Mutating a minibinder against a DUF488 protein

The target was a DUF488 domain-containing protein from Chloroflexota.

Target sequence: MALDRKRRRIVTRPAEEIDFYTVGYQGRDIVSFVASLTQARVETLLDIRFTPVSMYKPAFSRKNLETALSAAGIDYLHMPDLGVPSEVRKQAAQSGRRSDIWAWYDEYVVSRFAEGNLDWFFNSANHPIAMMCVERDPRDCHRHLLADALSRHGLISRDI

Starting minibinder: QLSFAEIIEIGAEEIKKEVPDLQPEFAKDLLQNAFEESDSGKSKEEIQKDVISFLKKEAKKAKQ

Predicted starting complex, target first:
Amino acid sequence: MALDRKRRRIVTRPAEEIDFYTVGYQGRDIVSFVASLTQARVETLLDIRFTPVSMYKPAFSRKNLETALSAAGIDYLHMPDLGVPSEVRKQAAQSGRRSDIWAWYDEYVVSRFAEGNLDWFFNSANHPIAMMCVERDPRDCHRHLLADALSRHGLISRDI
Amino acid sequence: QLSFAEIIEIGAEEIKKEVPDLQPEFAKDLLQNAFEESDSGKSKEEIQKDVISFLKKEAKKAKQ
Repeated sequence: MALDRKRRRIVTRPAEEIDFYTVGYQGRDIVSFVASLTQARVETLLDIRFTPVSMYKPAFSRKNLETALSAAGIDYLHMPDLGVPSEVRKQAAQSGRRSDIWAWYDEYVVSRFAEGNLDWFFNSANHPIAMMCVERDPRDCHRHLLADALSRHGLISRDI
Repeated sequence: QLSFAEIIEIGAEEIKKEVPDLQPEFAKDLLQNAFEESDSGKSKEEIQKDVISFLKKEAKKAKQ
């Protein structure tokens, strides 16, 4: 798919054509996780966790995950700048307001996608990408805000 | 009863006693991630011990 230059001049696409994916690993083992990416023909997993370590699911920590993806022909890229720092998550947990995370993310991360072309983002990886964080439900994770920001540029996504 | 933030700070202090060269912010990150990913059956003390055990194993690997 010839993505970046055509995407700068947003065109109407059929509703079932998917430009990128989002995914969470909660409740999944590594074999089924990688299989779902292969079935969707994902070329790059974009890890948007601030700290890409899972002690209780070590297959999803950066090095192990990258190795499993490479064996399936899927590239791995970690973009911690698209994550939520632990201090932000801690403060929201203390206040009891998850919306504080969303407000922070809109101000400091989503704002980078508000205008202009997105070549800086899309040229970093082979497409289609899947943006990954932890939570099963994308609405519980910052990935939904990033997907919404990209959708304002006419891109269509699916959570897998 | 301790707040979540107080639990993280106390846990990071305990980790520093066991792994003194670790950056405090990284210890807090690991604790935060571990608390978020642990099942509901683990106490805060069990999670702290898990993080310390993990870090000691990683330190041994780095010396090999």

All structures here were computer models, and their effects on binding were predicted rather than measured.

The first round applied E9K+E36K to the starting design, which served as the initial reference. The binder's E9, on its first helix, had formed a salt bridge with target K90, and E36, on its second, with target R89. The pair was predicted to be harmful. The variant could not be placed reliably on the target, but lysines facing these basic residues would plausibly have turned attraction into repulsion.

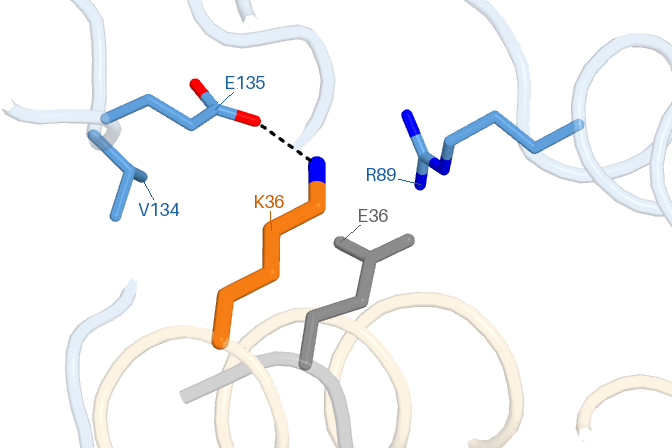
E36K near target R89, V134 and E135, with the old side chain gray, the new one orange and target residues blue. These views use one predicted model apiece and draw its polar contacts as dashes; the text goes by what most predictions agree on, which may be fewer bonds.

Next came N33E+A62K. The binder's N33, midway along the second helix, had hydrogen-bonded to target R89 and the backbone of target T51 and V53, whereas A62, in the third helix, had no lasting contact. The model rated this variant less likely to bind and found no dependable pose. Asparagine can both donate and accept hydrogen bonds, and the longer glutamate, normally only an acceptor, may have been a poor substitute.

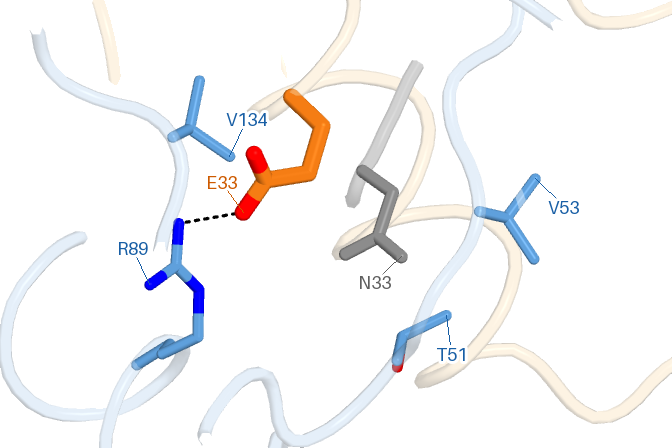
N33E with target T51, V53, R89 and V134.

Round three combined D29E+I47D. On the second helix, D29 had hydrogen-bonded to target T51 and S86; on the third, I47 had only grazed target Y56. The result was a large predicted loss, with no trustworthy binding geometry. Glutamate may have been too long for position 29, or a charge at 47 may have unsettled the binder's own fold.

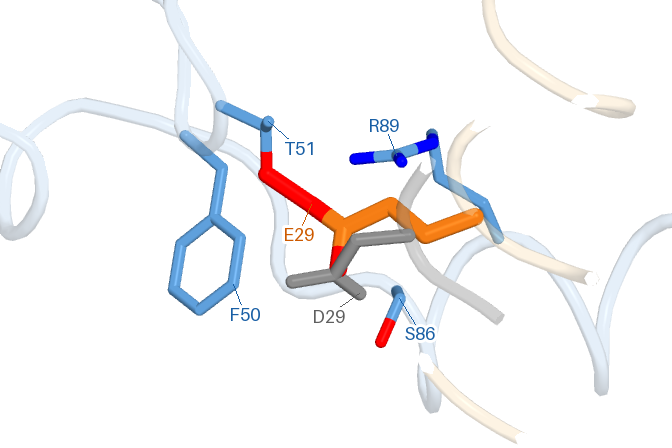
D29E with target F50, T51, S86 and R89.

A34I+I47T altered binder residues on the fringe of the interface: A34, on the second helix, had brushed target M55 and Y56, and I47 had brushed Y56. This was predicted to be very harmful, and the binder's placement became uncertain. Such faint contacts did not explain the loss. Crowding at 34 or a weakened hydrophobic core at 47 were possibilities.

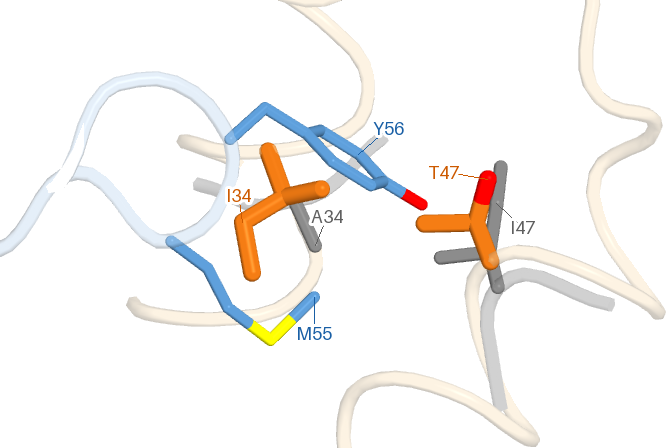
A34I and I47T with target M55 and Y56.

In round five the mutations were K28E+D29S, neighbors on the second helix. K28 had held its positive charge near target K90, and D29 had bonded to target T51 and S86. A predicted gain made this the new reference. E28 formed a salt bridge with K90 and a hydrogen bond with S86, despite lying near the target's acidic E87. S29 kept the bond to T51, and binder E25 came to rest against target F50. Replacing repulsion with attraction was a likely benefit, although the serine may also have contributed.

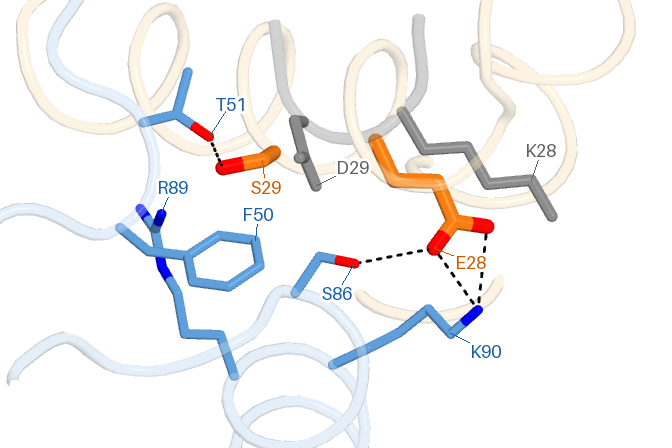
D29S and K28E with target F50, T51, S86, R89 and K90.

E9D+A34Q followed. Binder E9 had lain against target K90 in a salt bridge, while A34 had been in glancing contact with target M55 and Y56. The variant was far less likely to bind, by the model, and yielded no credible pose. Aspartate preserved the charge at 9 with less reach. Perhaps more telling, a larger residue at 34 had again accompanied a large loss, suggesting little room there.

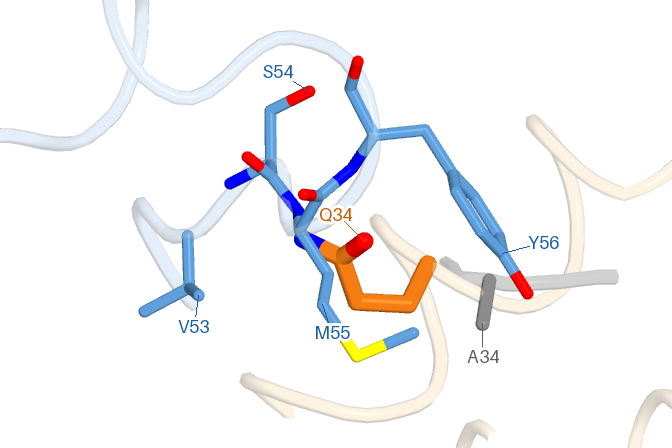
A34Q, laid onto the earlier design's pose, with target V53, S54, M55 and Y56.

Round seven introduced E36Q+D39P. Binder E36 had paired with target R89 but now also sat close to the like charge of target E135. D39, in the loop after the second helix, had made no persistent contact. The pair was predicted to be helpful and was carried forward. Q36 hydrogen-bonded to E135 and leaned on target V134, while P39 settled against target Y56; the bond from binder E28 to target S86 lapsed. A neutral amide probably suited a spot between opposite charges, and proline offered a rigid, nonpolar surface to the tyrosine ring.

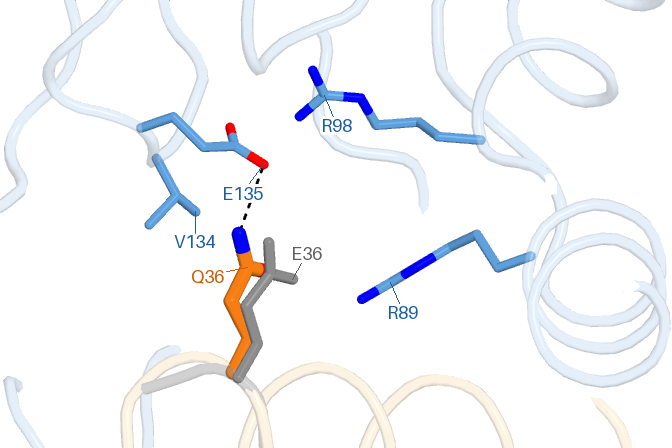
E36Q with target R89, R98, V134 and E135.

The eighth round made E9K+L30Y. E9 still had its salt bridge to target K90, and L30, on the second helix, had rested on target V53. The combination was predicted to be harmless but no improvement, so the reference stayed. K9 made no steady contact, Y30 still covered V53, and binder E25 and E28 bonded to target S86. The salt bridge from position 9 thus seemed dispensable, perhaps because E28 now also paired with K90, though the tyrosine could have masked a cost.

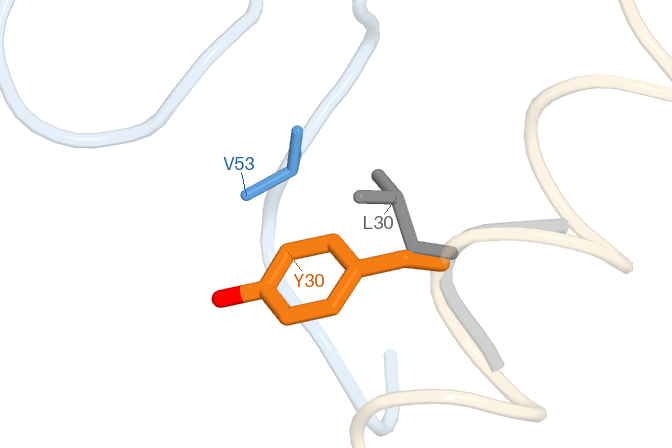
L30Y with target V53.

E28N+N33E replaced the binder glutamate that paired with target K90 and the asparagine that held target R89 and the backbone of T51 and V53. The predicted loss was large. N28 only skimmed target S86, and E33 bonded to target Y25 and S54 instead of the asparagine's partners. These new bonds apparently could not make up for the missing salt bridge and backbone contacts.

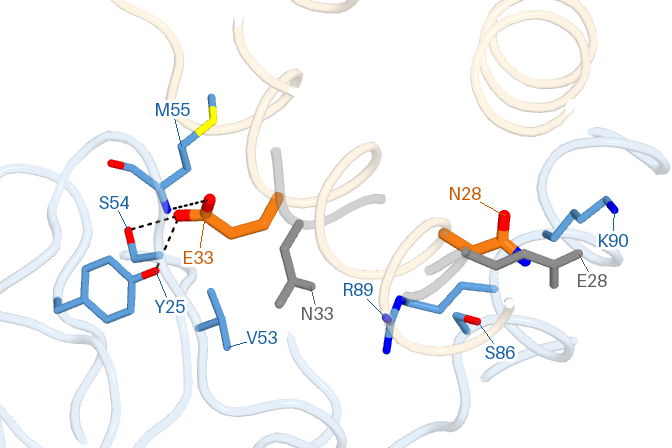
N33E and E28N with target Y25, V53, S54, M55, S86, R89 and K90.

Round ten tested S29T+Q32K. Binder S29 had hydrogen-bonded to target T51, and Q32, a helical turn away, had lain against target S86 and R89, bonding to the S86 backbone. The model judged the pair very harmful and could not settle on a pose. Lysine would have brought positive charge close to target R89 and K90, while threonine, branched and less suited to helices, may have fitted poorly at 29.

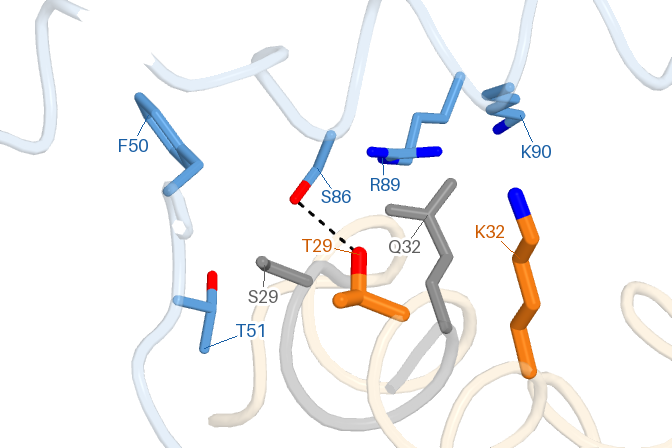
S29T and Q32K with target F50, T51, S86, R89 and K90.

N33S+D50N changed the asparagine bonded to target T51, V53 and R89, along with a third-helix aspartate that had lain against target Y56 and hydrogen-bonded to it. Predicted binding fell sharply. S33 hardly reached V53, and N50 kept only faint contact with target M55 and Y56. Serine was probably too short to bridge the asparagine's partners, and the neutral amide at 50 may have been a weaker acceptor for the tyrosine hydroxyl.

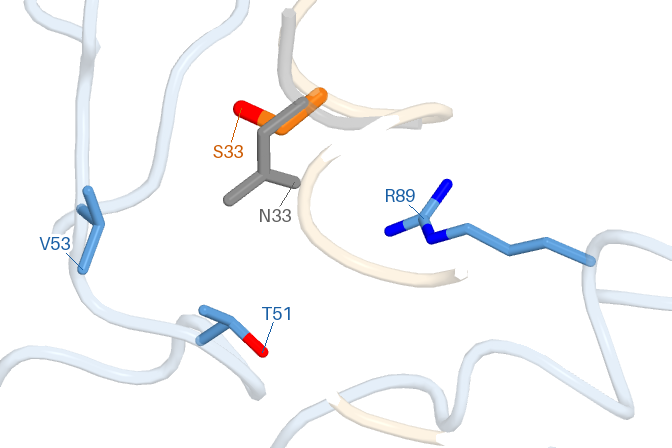
N33S with target T51, V53 and R89.

In round twelve, the pair was E37V+D50E. Binder E37, at the end of the second helix, had hydrogen-bonded to target Y25 and S54 and touched V134; D50 had bonded to target Y56. This too brought a large predicted loss. E50 preserved the contacts with Y56, but V37 merely grazed Y56 and V134, and binder N33 lost its bond to the target's V53 backbone. Suspicion therefore fell mainly on valine, whose short, nonpolar side chain could not replace glutamate's hydrogen bonds.

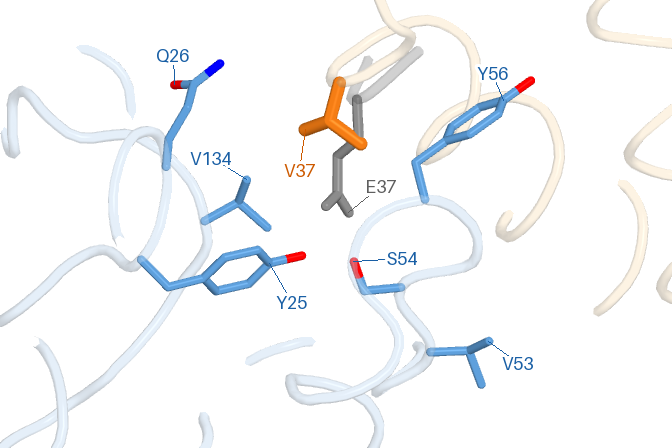
E37V with target Y25, Q26, V53, S54, Y56 and V134.

S3E+Q32D came next. S3, near the binder's N-terminus, had no regular partner, while Q32 had contacted target S86 and R89. By the model, the variant was much less likely to bind. E3 remained unengaged. D32 touched R89 without forming a salt bridge and gave up S86, and binder N33 lost its bond to R89. A complementary charge was seemingly not enough at 32 in so short a side chain.

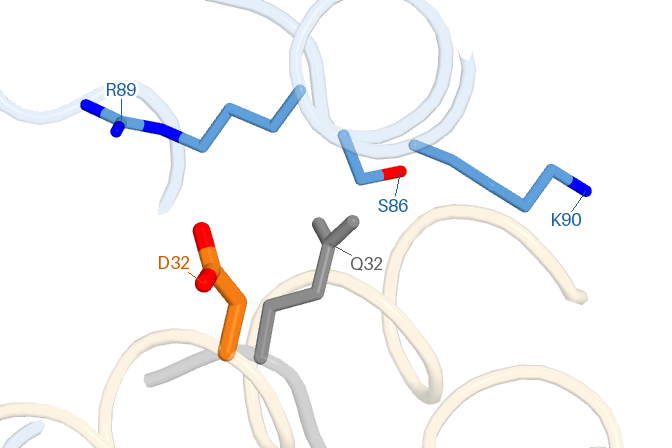
Q32D with target S86, R89 and K90.

Round fourteen joined I8L+K42D. I8, on the binder's first helix, had just brushed target K90, and K42, in the loop before the third helix, had lain against target Y56. The mutations were predicted to be strongly harmful, leaving no reliable model of the complex. Aspartate lacks the long aliphatic stem that lysine can lay on an aromatic ring, although the reshaped side chain at 8 could also have disturbed the fold.

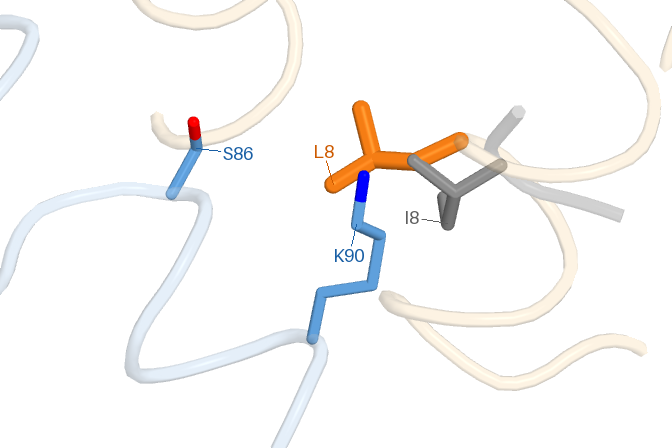
I8L, laid onto the earlier design's pose, with target S86 and K90.

With Q32F+S38A, the binder exchanged the glutamine that met target S86 and R89, and a loop serine that touched target Y56. The variant was more likely to bind, by the model, and became the reference. F32 lay against target R89 and K90, and A38 kept the contact with Y56. Binder E28 regained its bond to S86, and binder A5 shifted from K90 to target A93. An aromatic ring plausibly suited the long hydrocarbon stems of arginine and lysine, though the gain could not be divided between the mutations.

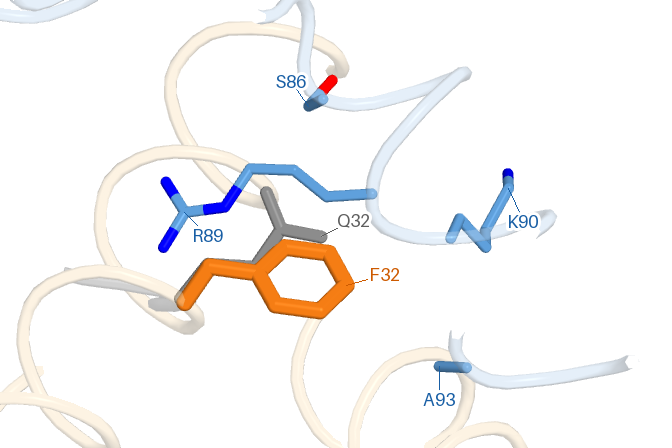
Q32F with target S86, R89, K90 and A93.

Round sixteen tried A5W+K42E. A5, on the first helix, had sat against target A93 and Q94, and K42 against target Y56. A large predicted loss followed. W5 spread across target R89, K90 and A93, while binder F32 lost contact with K90 and binder F4 with A93. E42 no longer held Y56. The tryptophan may have displaced its neighbors, and an acid at 42 had again coincided with a steep decline.

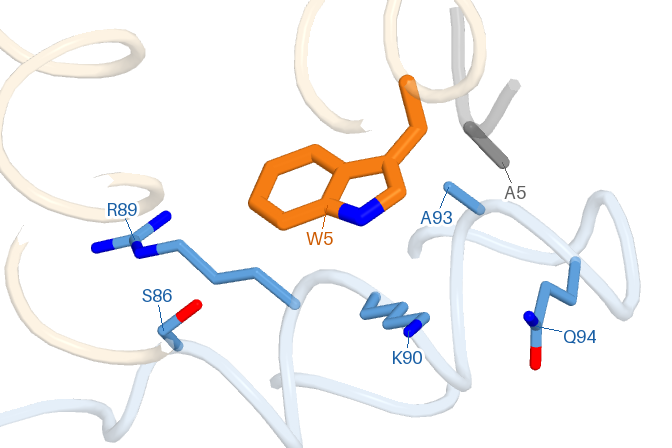
A5W with target S86, R89, K90, A93 and Q94.

N33Q+F54M lengthened the asparagine bonded to target T51, V53 and R89, and replaced a third-helix phenylalanine that had covered target V53 and M55. The pair was predicted to be harmful. Q33 kept only the bond to the V53 backbone, and M54 touched only M55. The longer amide probably could not match asparagine's geometry, and methionine seemed to cover less of the hydrophobic patch.

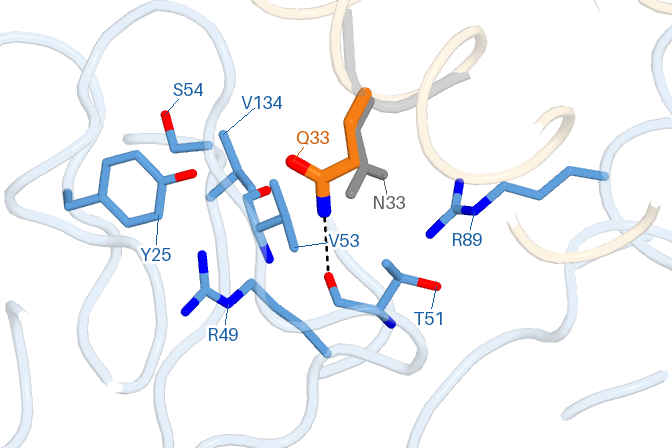
N33Q with target Y25, R49, T51, V53, S54, R89 and V134.

Round eighteen made F32W+N33H. Binder F32 had rested on target R89 and K90, beside N33 and its hydrogen bonds to target T51, V53 and R89. The model predicted a large loss. W32 retained R89 but not K90, and H33 held T51 while letting go of V53 and R89. Adjacent bulkier rings may have been more than this part of the interface could accommodate.

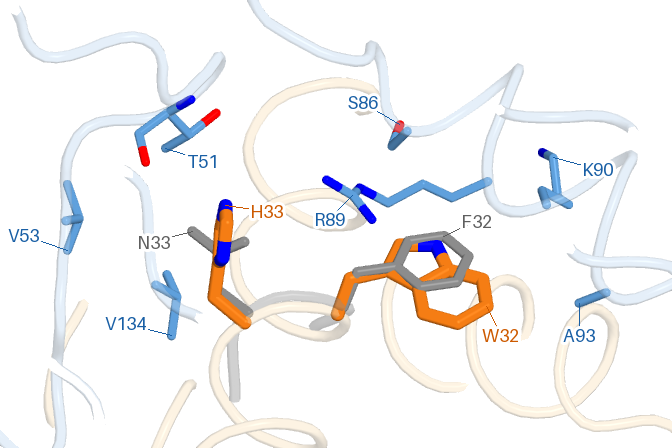
F32W and N33H with target T51, V53, S86, R89, K90, A93 and V134.

The best design was the reference from round fifteen, carrying K28E+D29S+Q32F+E36Q+S38A+D39P. It was predicted to be far more likely to bind than the starting design, and its interface was modelled with confidence.

Final minibinder: QLSFAEIIEIGAEEIKKEVPDLQPEFAESLLFNAFQEAPSGKSKEEIQKDVISFLKKEAKKAKQ

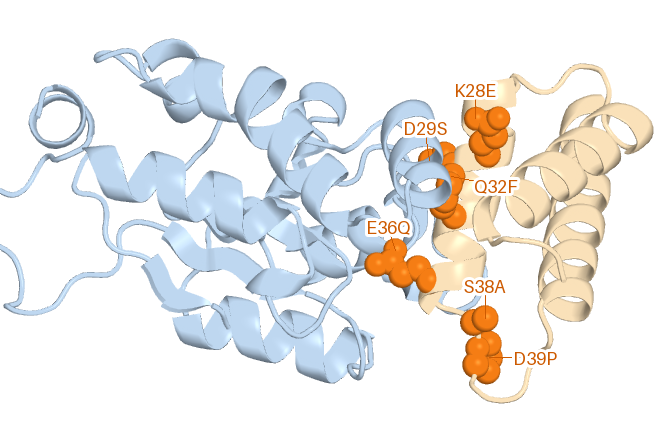
The whole final complex, with the target pale blue, the binder pale orange and the side chains that differ from the start as orange spheres.

The predictions favored an interface carried by the binder's second helix, although paired mutations left each position's share uncertain. They favored asparagine at binder position 33, bonding to target R89 and the backbone of T51 and V53; every variant that replaced it fared worse. Around it they preferred glutamate at 28 for target K90, a small serine at 29 for target T51, phenylalanine at 32 against target R89 and K90, neutral glutamine at 36 for target E135, and glutamate at 37 for target Y25 and S54. The target's Y56 was best met by binder A38, P39, K42 and D50, and its V53 and M55 by hydrophobic residues at binder positions 26, 30, 51 and 54.

The predictions argued against lysine at binder positions 28, 32 and 36, near the target's basic R89 and K90. They also disfavored variants with an acid at 42, a polar residue at 47, or extra bulk at 5 and 34. Charge appeared to help only where the side chain also had the length and shape to meet its partner.